The starting design is a 64-residue minibinder, two helices joined by an acidic loop, set against ribonuclease Z from Adhaeribacter. Its first helix lies across the target's strands and neighbouring loops, and its own loop reaches a lysine-rich target helix.

Target: MKETDRSKTAQNVDEYFQGFSEEVQAVLEQVRQTIRATAPQAKEVISYQIPGYNYLGPLVYFAGFKNHCSLFVTNKQIFKIFTEELLHFKTSGTTIHFTAHKPLPSSLIQKIVQFKMRENEERDALKKQTALMKKQKPLSYK

Starting design: GENPEDLEEALERLIALFIQLEEFFYDGDWEEDDDHEEREERRAFFRRIMERIMSMFLRFFDQQ

Predicted structure:
Amino acid sequence: MKETDRSKTAQNVDEYFQGFSEEVQAVLEQVRQTIRATAPQAKEVISYQIPGYNYLGPLVYFAGFKNHCSLFVTNKQIFKIFTEELLHFKTSGTTIHFTAHKPLPSSLIQKIVQFKMRENEERDALKKQTALMKKQKPLSYK
Amino acid sequence: GENPEDLEEALERLIALFIQLEEFFYDGDWEEDDDHEEREERRAFFRRIMERIMSMFLRFFDQQ
Repeated sequence: MKETDRSKTAQNVDEYFQGFSEEVQAVLEQVRQTIRATAPQAKEVISYQIPGYNYLGPLVYFAGFKNHCSLFVTNKQIFKIFTEELLHFKTSGTTIHFTAHKPLPSSLIQKIVQFKMRENEERDALKKQTALMKKQKPLSYK
Repeated sequence: GENPEDLEEALERLIALFIQLEEFFYDGDWEEDDDHEEREERRAFFRRIMERIMSMFLRFFDQQ
């Protein structure tokens, strides 16, 4: 008899996938492999009990639920940029819903990840510039 | 309500909120100053707090 404990968090993405049907595992694996190919320097993590990728901050996260899967993209600018490509996919806040029967095209996932990578790079550069300015001593005008 | 789909939607929105907050409070990733370790420590602490809130939510969800 298997003991199932909902407080137990998967330690890695492979363990996370084991909790789903083979059909759902396949679509989540498609998402994972597309992200890895697009952002090889991103770090694969489990956070908030779901898989995701970090690259100079949160990049993208994804999860399986009872009746759908979700790609978490952190802001709605993606929806304006990719309006046509997302026309037939449900969105909720800053997430994109998909299913094993209607997966996100790999090309769309790639474009989303590329956009988020550039966005994170710009944000990180701005944070670094701001931090360095705060550490520079004001000019003395004695 | 007590609709199971409403609870799952709430969980999804909570996760989305936590990722957005982590992004918003992201301090940068550079190693050339003394503050690097402090930034990493703050991010880790922030994550632990959010994970605790998530765990409390999931236990509450399981209790129906």

All structures and effects described here are computed, with outcomes judged at the modelled interface rather than measured. Binder residues are given by position, while labels such as Y48 always belong to the target. Each design is built on, and compared with, the best so far, called the incumbent.

Position 16 in the first helix touches F72, while loop positions 29 and 35 bond to D124 and K135. What follows from A to Y at 16, D to K at 29 and D to E at 35?

Prediction: Binding is predicted to be weaker. Tyrosine reaches G93 and T94, but both loop bonds vanish, which may outweigh that gain.

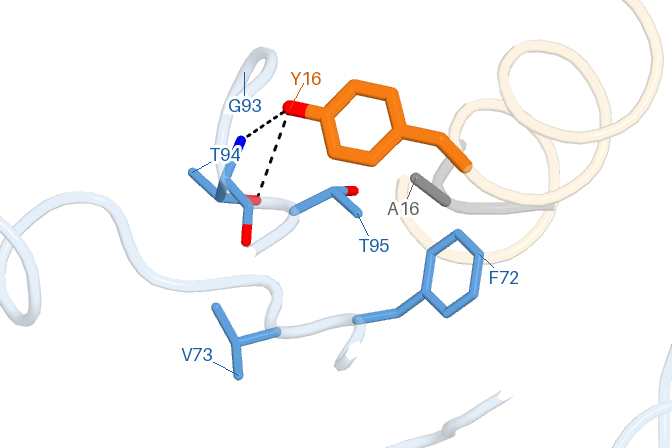
A to Y at position 16 near F72, G93 and T94, with the old side chain gray, the new orange and the target blue. Each close-up shows one of several predicted models, with close polar atoms joined by dashes; the text goes by what most predictions agree on, which may be fewer bonds.

Position 3 has no steady contact, 23 pairs with K116 and R123 but sits near acidic E119, and 30 lies against the target helix. How do N to T at 3, E to Q at 23 and W to P at 30 fare?

Prediction: This design outperforms the start in silico and becomes the incumbent, with all three replacements. Glutamine hydrogen-bonds to R123, and although proline only grazes K127, the aspartates at 27 and 34 gain salt bridges to R123 and K127. Relieved repulsion and a reseated loop could both contribute.

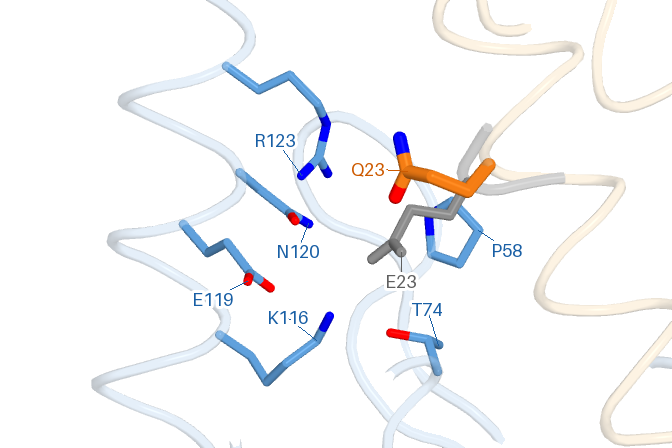
E to Q at position 23, with K116, E119 and R123.

Positions 15 and 19 both meet Y48 and F72, and 51, in the second helix, hydrogen-bonds to Y48's backbone. What about I to L at both 15 and 19, with E to Q at 51?

Prediction: It scores below the incumbent. Position 19 keeps its partners, but 15 trades Y48 for F65 and 51 loses its bond, suggesting a looser hold on Y48.

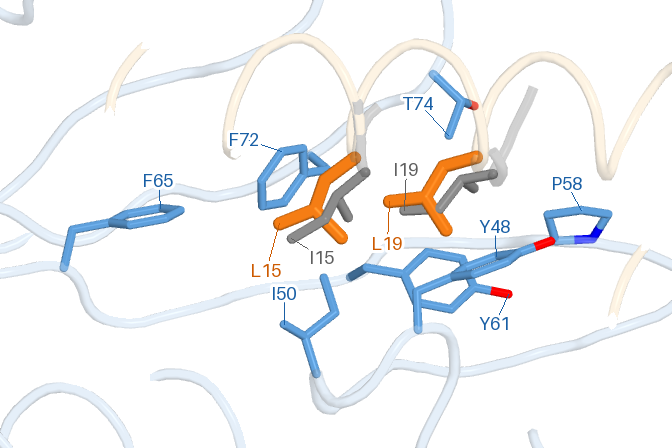
I to L at positions 15 and 19, with Y48, F65 and F72.

Position 4 makes no steady contact, 16 touches F72, and 19 meets Y48, Y61 and F72. What comes of P to R at 4, A to D at 16 and I to L at 19?

Prediction: Predicted binding is stronger, and all three carry forward in the new incumbent. Aspartate keeps F72, reaches T95 and hydrogen-bonds to T94's backbone and side chain. With partners unchanged at 4 and 19, this polar fit is a plausible cause, though it is not isolated.

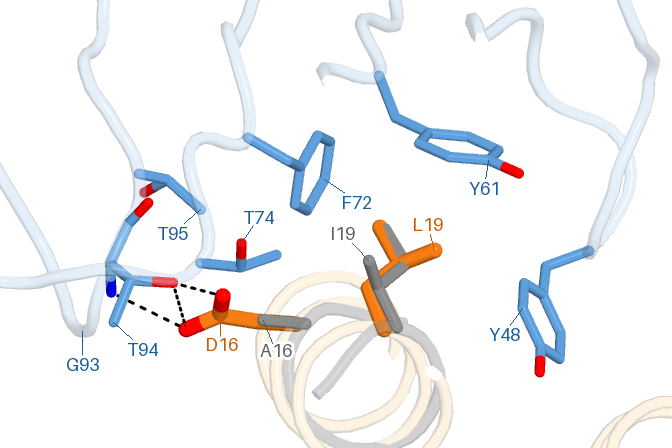
A to D at position 16 and I to L at 19, with Y61, F72 and T94.

Position 15 nestles against Y48, I50 and F72, 22 hydrogen-bonds to Y48, and 55 is free of the target. How do I to L at 15, E to Q at 22 and S to K at 55 compare?

Prediction: The design underperforms in silico. Leucine keeps its partners and glutamine adds a bond to Y61, but the binder shifts. It loses what may matter more, the links to the target helix from 29 and 34 (to K127) and 39 (to D124).

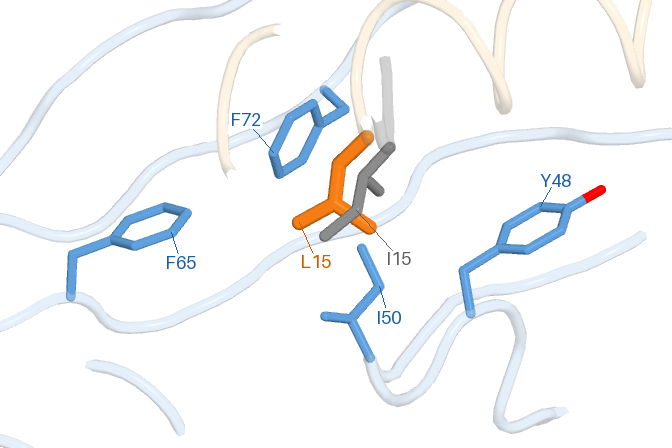
I to L at position 15, with Y48, I50 and F72.

Neither 17 nor 62 steadily touches the target, while 51 bonds to Y48. What do L to G at 17, E to Q at 51 and D to R at 62 do?

Prediction: They are predicted to diminish binding. Arginine reaches M1, but 51 again loses its hydrogen bond, and glycine may destabilize the first helix.

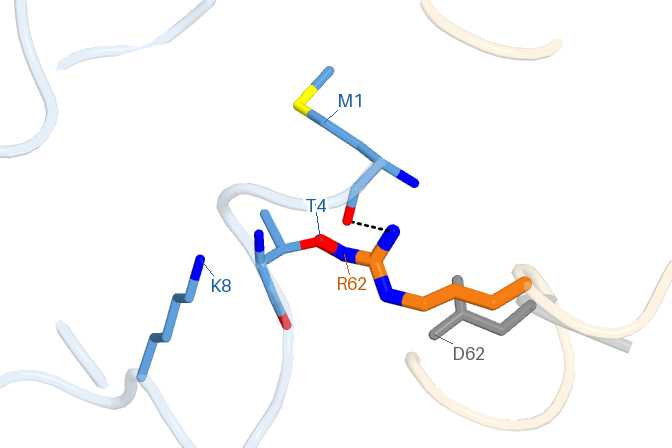
D to R at position 62, with M1, T4 and K8.

Positions 11 and 55 lack steady contacts, and 22 holds Y48. What happens with L to F at 11, E to Q at 22 and S to K at 55?

Prediction: Predicted binding is far weaker. Phenylalanine finds F65, but 15 loses Y48, and 29 and 34 release K127. The larger ring may disturb the helix's seating.

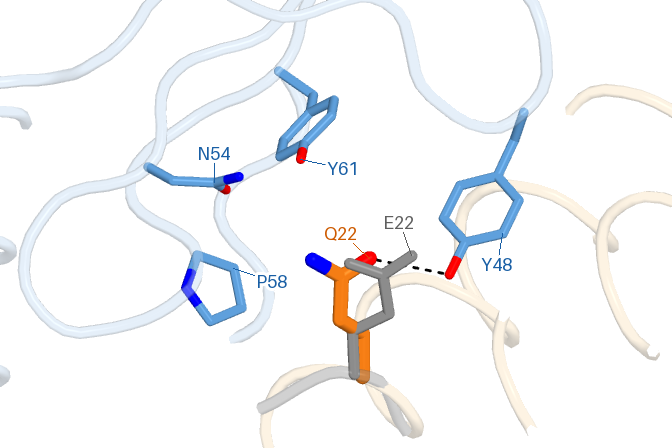
E to Q at position 22, with Y48, P58 and Y61.

Positions 15 and 51 both touch Y48, unlike 55. Where do I to L at 15, E to Q at 51 and S to K at 55 leave the design?

Prediction: It is predicted to bind more weakly. Leucine leaves Y48, glutamine drops the backbone bond, and lysine finds no partner, so a poorer grip on Y48 is again a likely factor.

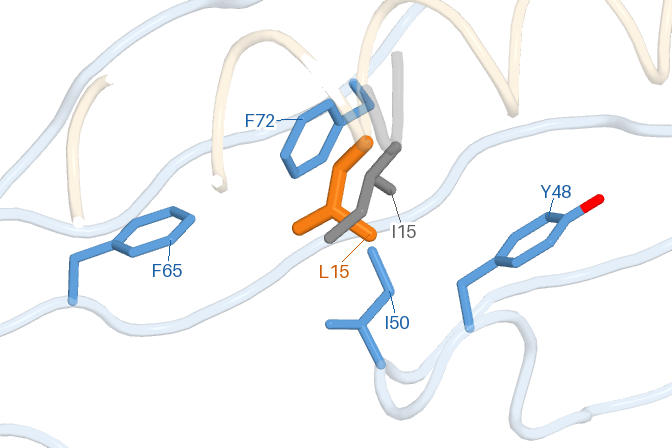
I to L at position 15, with Y48, I50, F65 and F72.

Position 13 has no steady partner, whereas 15 and 22 contact Y48. How do R to K at 13, I to L at 15 and E to Q at 22 perform?

Prediction: They score below the incumbent. Leucine adds F65 and glutamine adds P58 and Y61, so local contacts do not explain it. The links from 29, 34 and 39 are again missing.

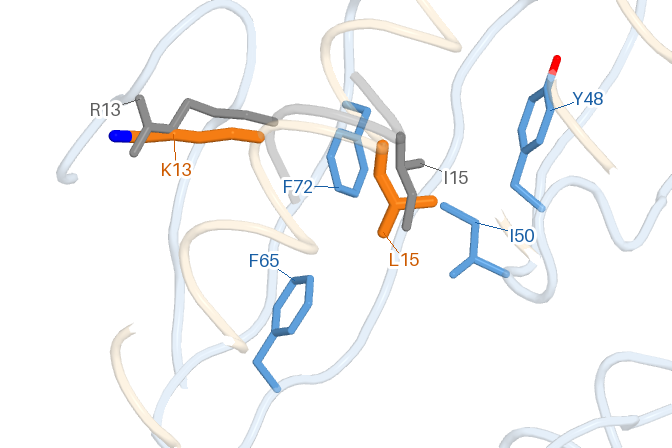
R to K at position 13 and I to L at 15, with Y48, F65 and F72.

Position 15 sits among hydrophobic residues, 27 bonds to R123 and K127, and loop position 28 is free. What of I to Y at 15, D to Y at 27 and G to E at 28?

Prediction: The design underperforms in silico. Position 15 adds F65 and 28 reaches K127 and T130, but 27 loses both bonds. Added bulk apparently cannot replace charge pairing.

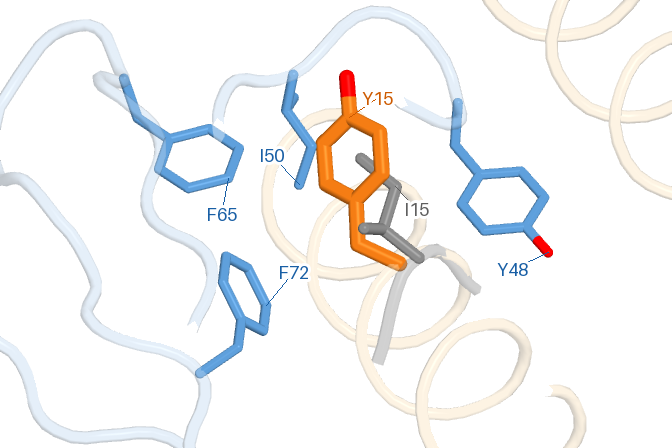
I to Y at position 15, with Y48, I50, F65 and F72.

Position 27 pairs with R123, while 31 and 32 merely brush K134 and K127. What results from D to A at 27, E to H at 31 and E to D at 32?

Prediction: Predicted binding is much weaker. Alanine touches R123 without a salt bridge, and 31 and 32 lose contact. Shedding negative charge probably suits this basic surface poorly.

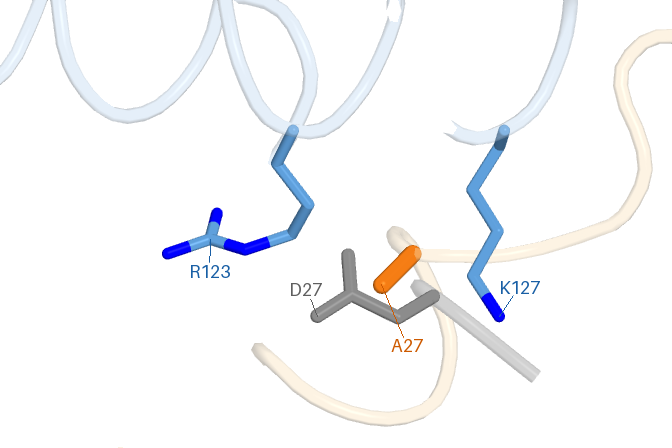
D to A at position 27, with R123 and K127.

Position 22 bonds to Y48, 33 touches A131, and 34 pairs with K127. How does the design respond to E to K at 22, D to N at 33 and D to L at 34?

Prediction: It scores far below the incumbent. The binder shifts, lysine leaves Y48 for P58 and Y61, and both loop residues disengage. Lost acidity is again a plausible cause.

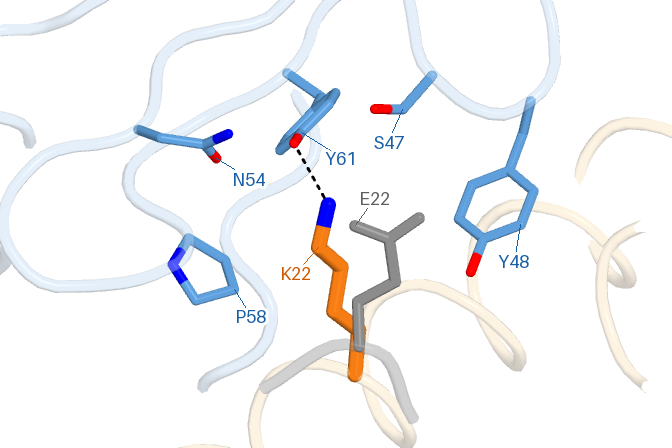
E to K at position 22, with Y48, P58 and Y61.

Position 19 sits among aromatic rings, 20 touches T74 and T94, and 27 pairs with R123. What about L to Y at 19, Q to Y at 20 and D to Q at 27?

Prediction: The design is predicted to bind far more weakly. Tyrosine at 19 bonds to S47's backbone but may crowd its neighbours, since 15 and 22 lose packing against Y48. Position 20 only skims T74, and 27 forfeits its salt bridge.

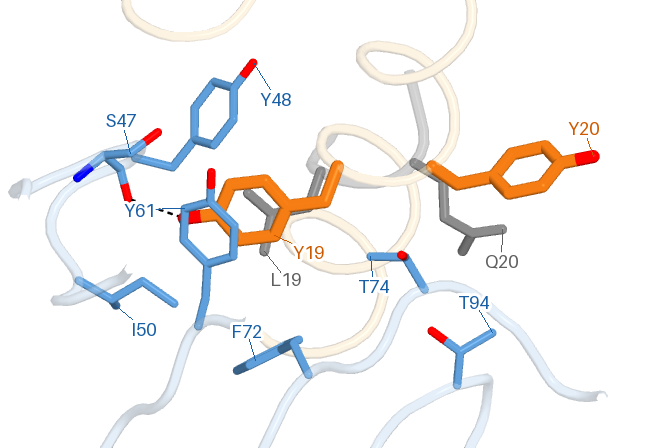
L to Y at position 19 and Q to Y at 20, with S47, Y48 and T74.

Positions 19 and 22 share Y48, and 20 rests on two threonines. What is the effect of L to W at 19, Q to R at 20 and E to V at 22?

Prediction: They are predicted to diminish binding sharply. The binder moves, tryptophan loses F72, arginine approaches the like-charged K76, and valine cannot hydrogen-bond to Y48. Any of these could contribute.

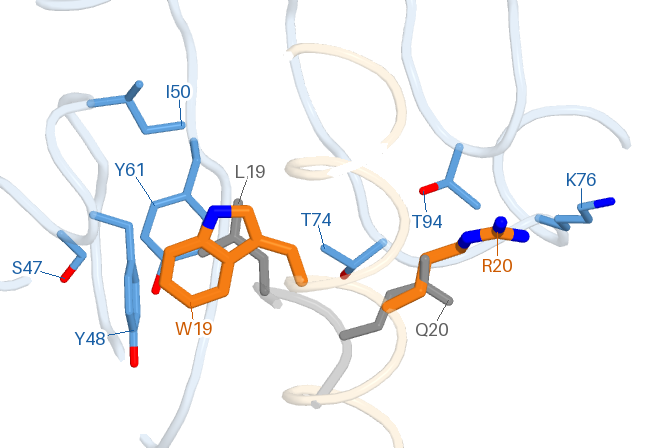
L to W at position 19 and Q to R at 20, with Y48, Y61 and K76.

Position 4 is unengaged, 26 covers L56 and G57, and 32 grazes K127. How do R to Q at 4, Y to W at 26 and E to F at 32 fare?

Prediction: The design underperforms badly in silico. Tryptophan keeps the same partners, 4 brushes T4 and K66, and 32 disengages. Position 43 loses N54 and P58, and 29 loses K127, but the contacts hardly explain so large a drop.

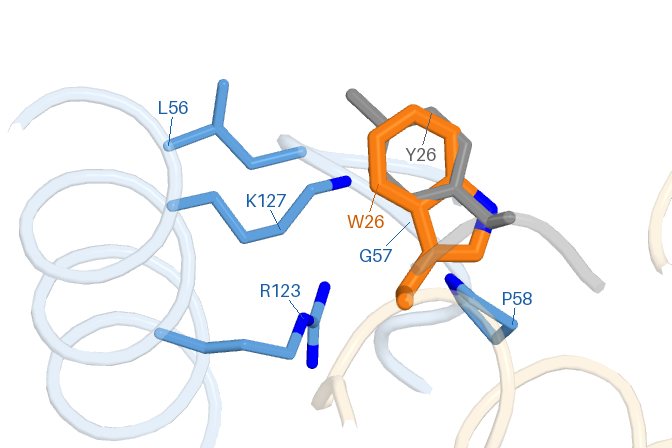
Y to W at position 26, with L56, G57 and P58.

Position 4 is free, 39 pairs with D124, and 51 both touches and bonds to Y48. What follows from R to Y at both 4 and 39, with E to D at 51?

Prediction: Predicted binding is far weaker. Position 4 gains K66, but 39 loses its salt bridge. Aspartate keeps the Y48 bond yet seems too short to lie against that residue.

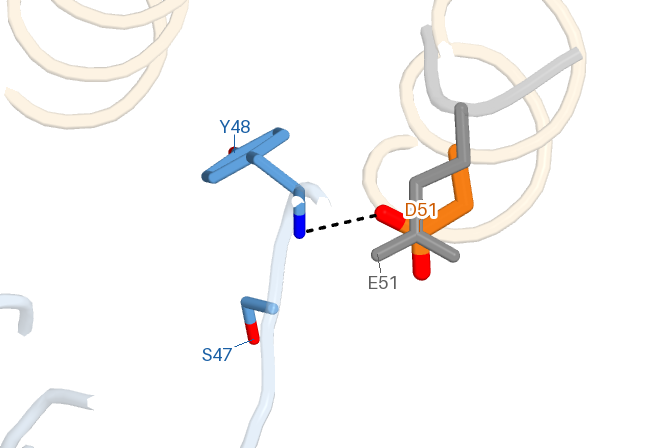
E to D at position 51, with S47 and Y48.

Positions 15 and 22 meet Y48, and 31 brushes K134. Where do I to L at 15, E to Q at 22 and E to S at 31 rank?

Prediction: They score below the incumbent. Both Y48 contacts survive and 31 gains a backbone bond to K134, but the links from 29, 34 and 39 break, perhaps offsetting the gain.

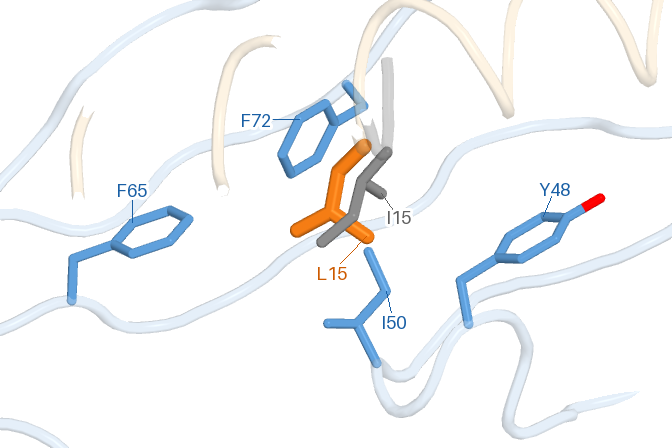
I to L at position 15, with Y48, I50 and F72.

Position 4 has no steady partner, 51 bonds to Y48, and 58 touches D5. What do R to Q at 4, E to M at 51 and L to F at 58 bring?

Prediction: The design is predicted to bind much more weakly. Phenylalanine moves to Q49, and methionine touches Y48 without the hydrogen bond. Position 51 appears to need both reach and polarity.

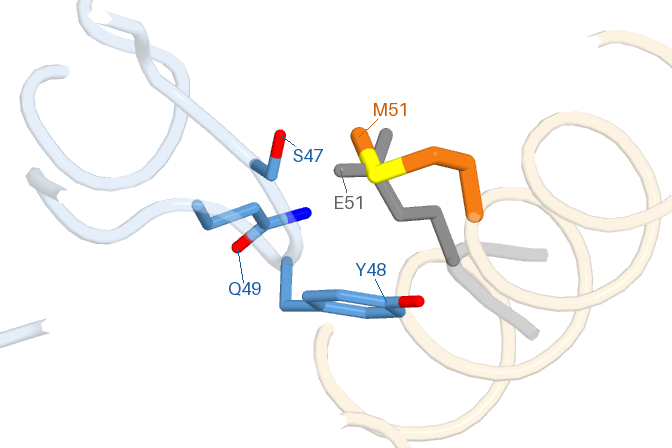
E to M at position 51, with S47, Y48 and Q49.

Position 8 meets F65 and K66, 12 hydrogen-bonds to H68, S70 and H97, and 43 bonds to N54. How do E to D at 8, E to S at 12 and R to F at 43 compare?

Prediction: The design underperforms in silico. Aspartate keeps a bond to K66's backbone, but phenylalanine only rests against N54, G57 and P58, and serine retains just F65. The lost hydrogen bonds are the likely cost.

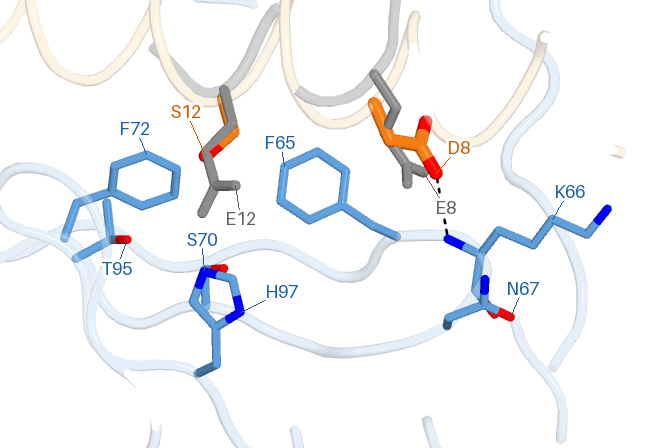
E to D at position 8 and E to S at 12, with F65, K66, S70 and H97.

The best design overall is the fourth. It carries T at 3, R at 4, D at 16, L at 19, Q at 23 and P at 30, and scores above the start with a confidently modelled interface.

Final design: GETREDLEEALERLIDLFLQLEQFFYDGDPEEDDDHEEREERRAFFRRIMERIMSMFLRFFDQQ

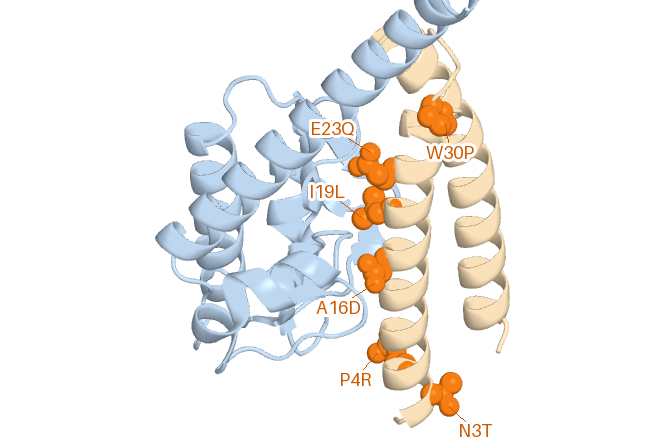
The final complex, target pale blue and binder pale orange, with side chains that differ from the start as orange spheres.

Because replacements came in threes, preferences at single positions remain inferences. The predictions favor moderate aliphatic side chains against Y48 and F72, with isoleucine at 15 and leucine at 19. Around them, they favor glutamate at 12 for H68, S70 and H97, aspartate at 16 for T94, and glutamates at 22 and 51 for Y48. Toward the target helix, they favor neutral glutamine at 23, aspartates at 27 and 34 for R123 and K127, and arginine at 39 for D124. They disfavor large rings at 15 and 19, positive charge near K76, and stripping acids from the loop, even when new contacts appear elsewhere.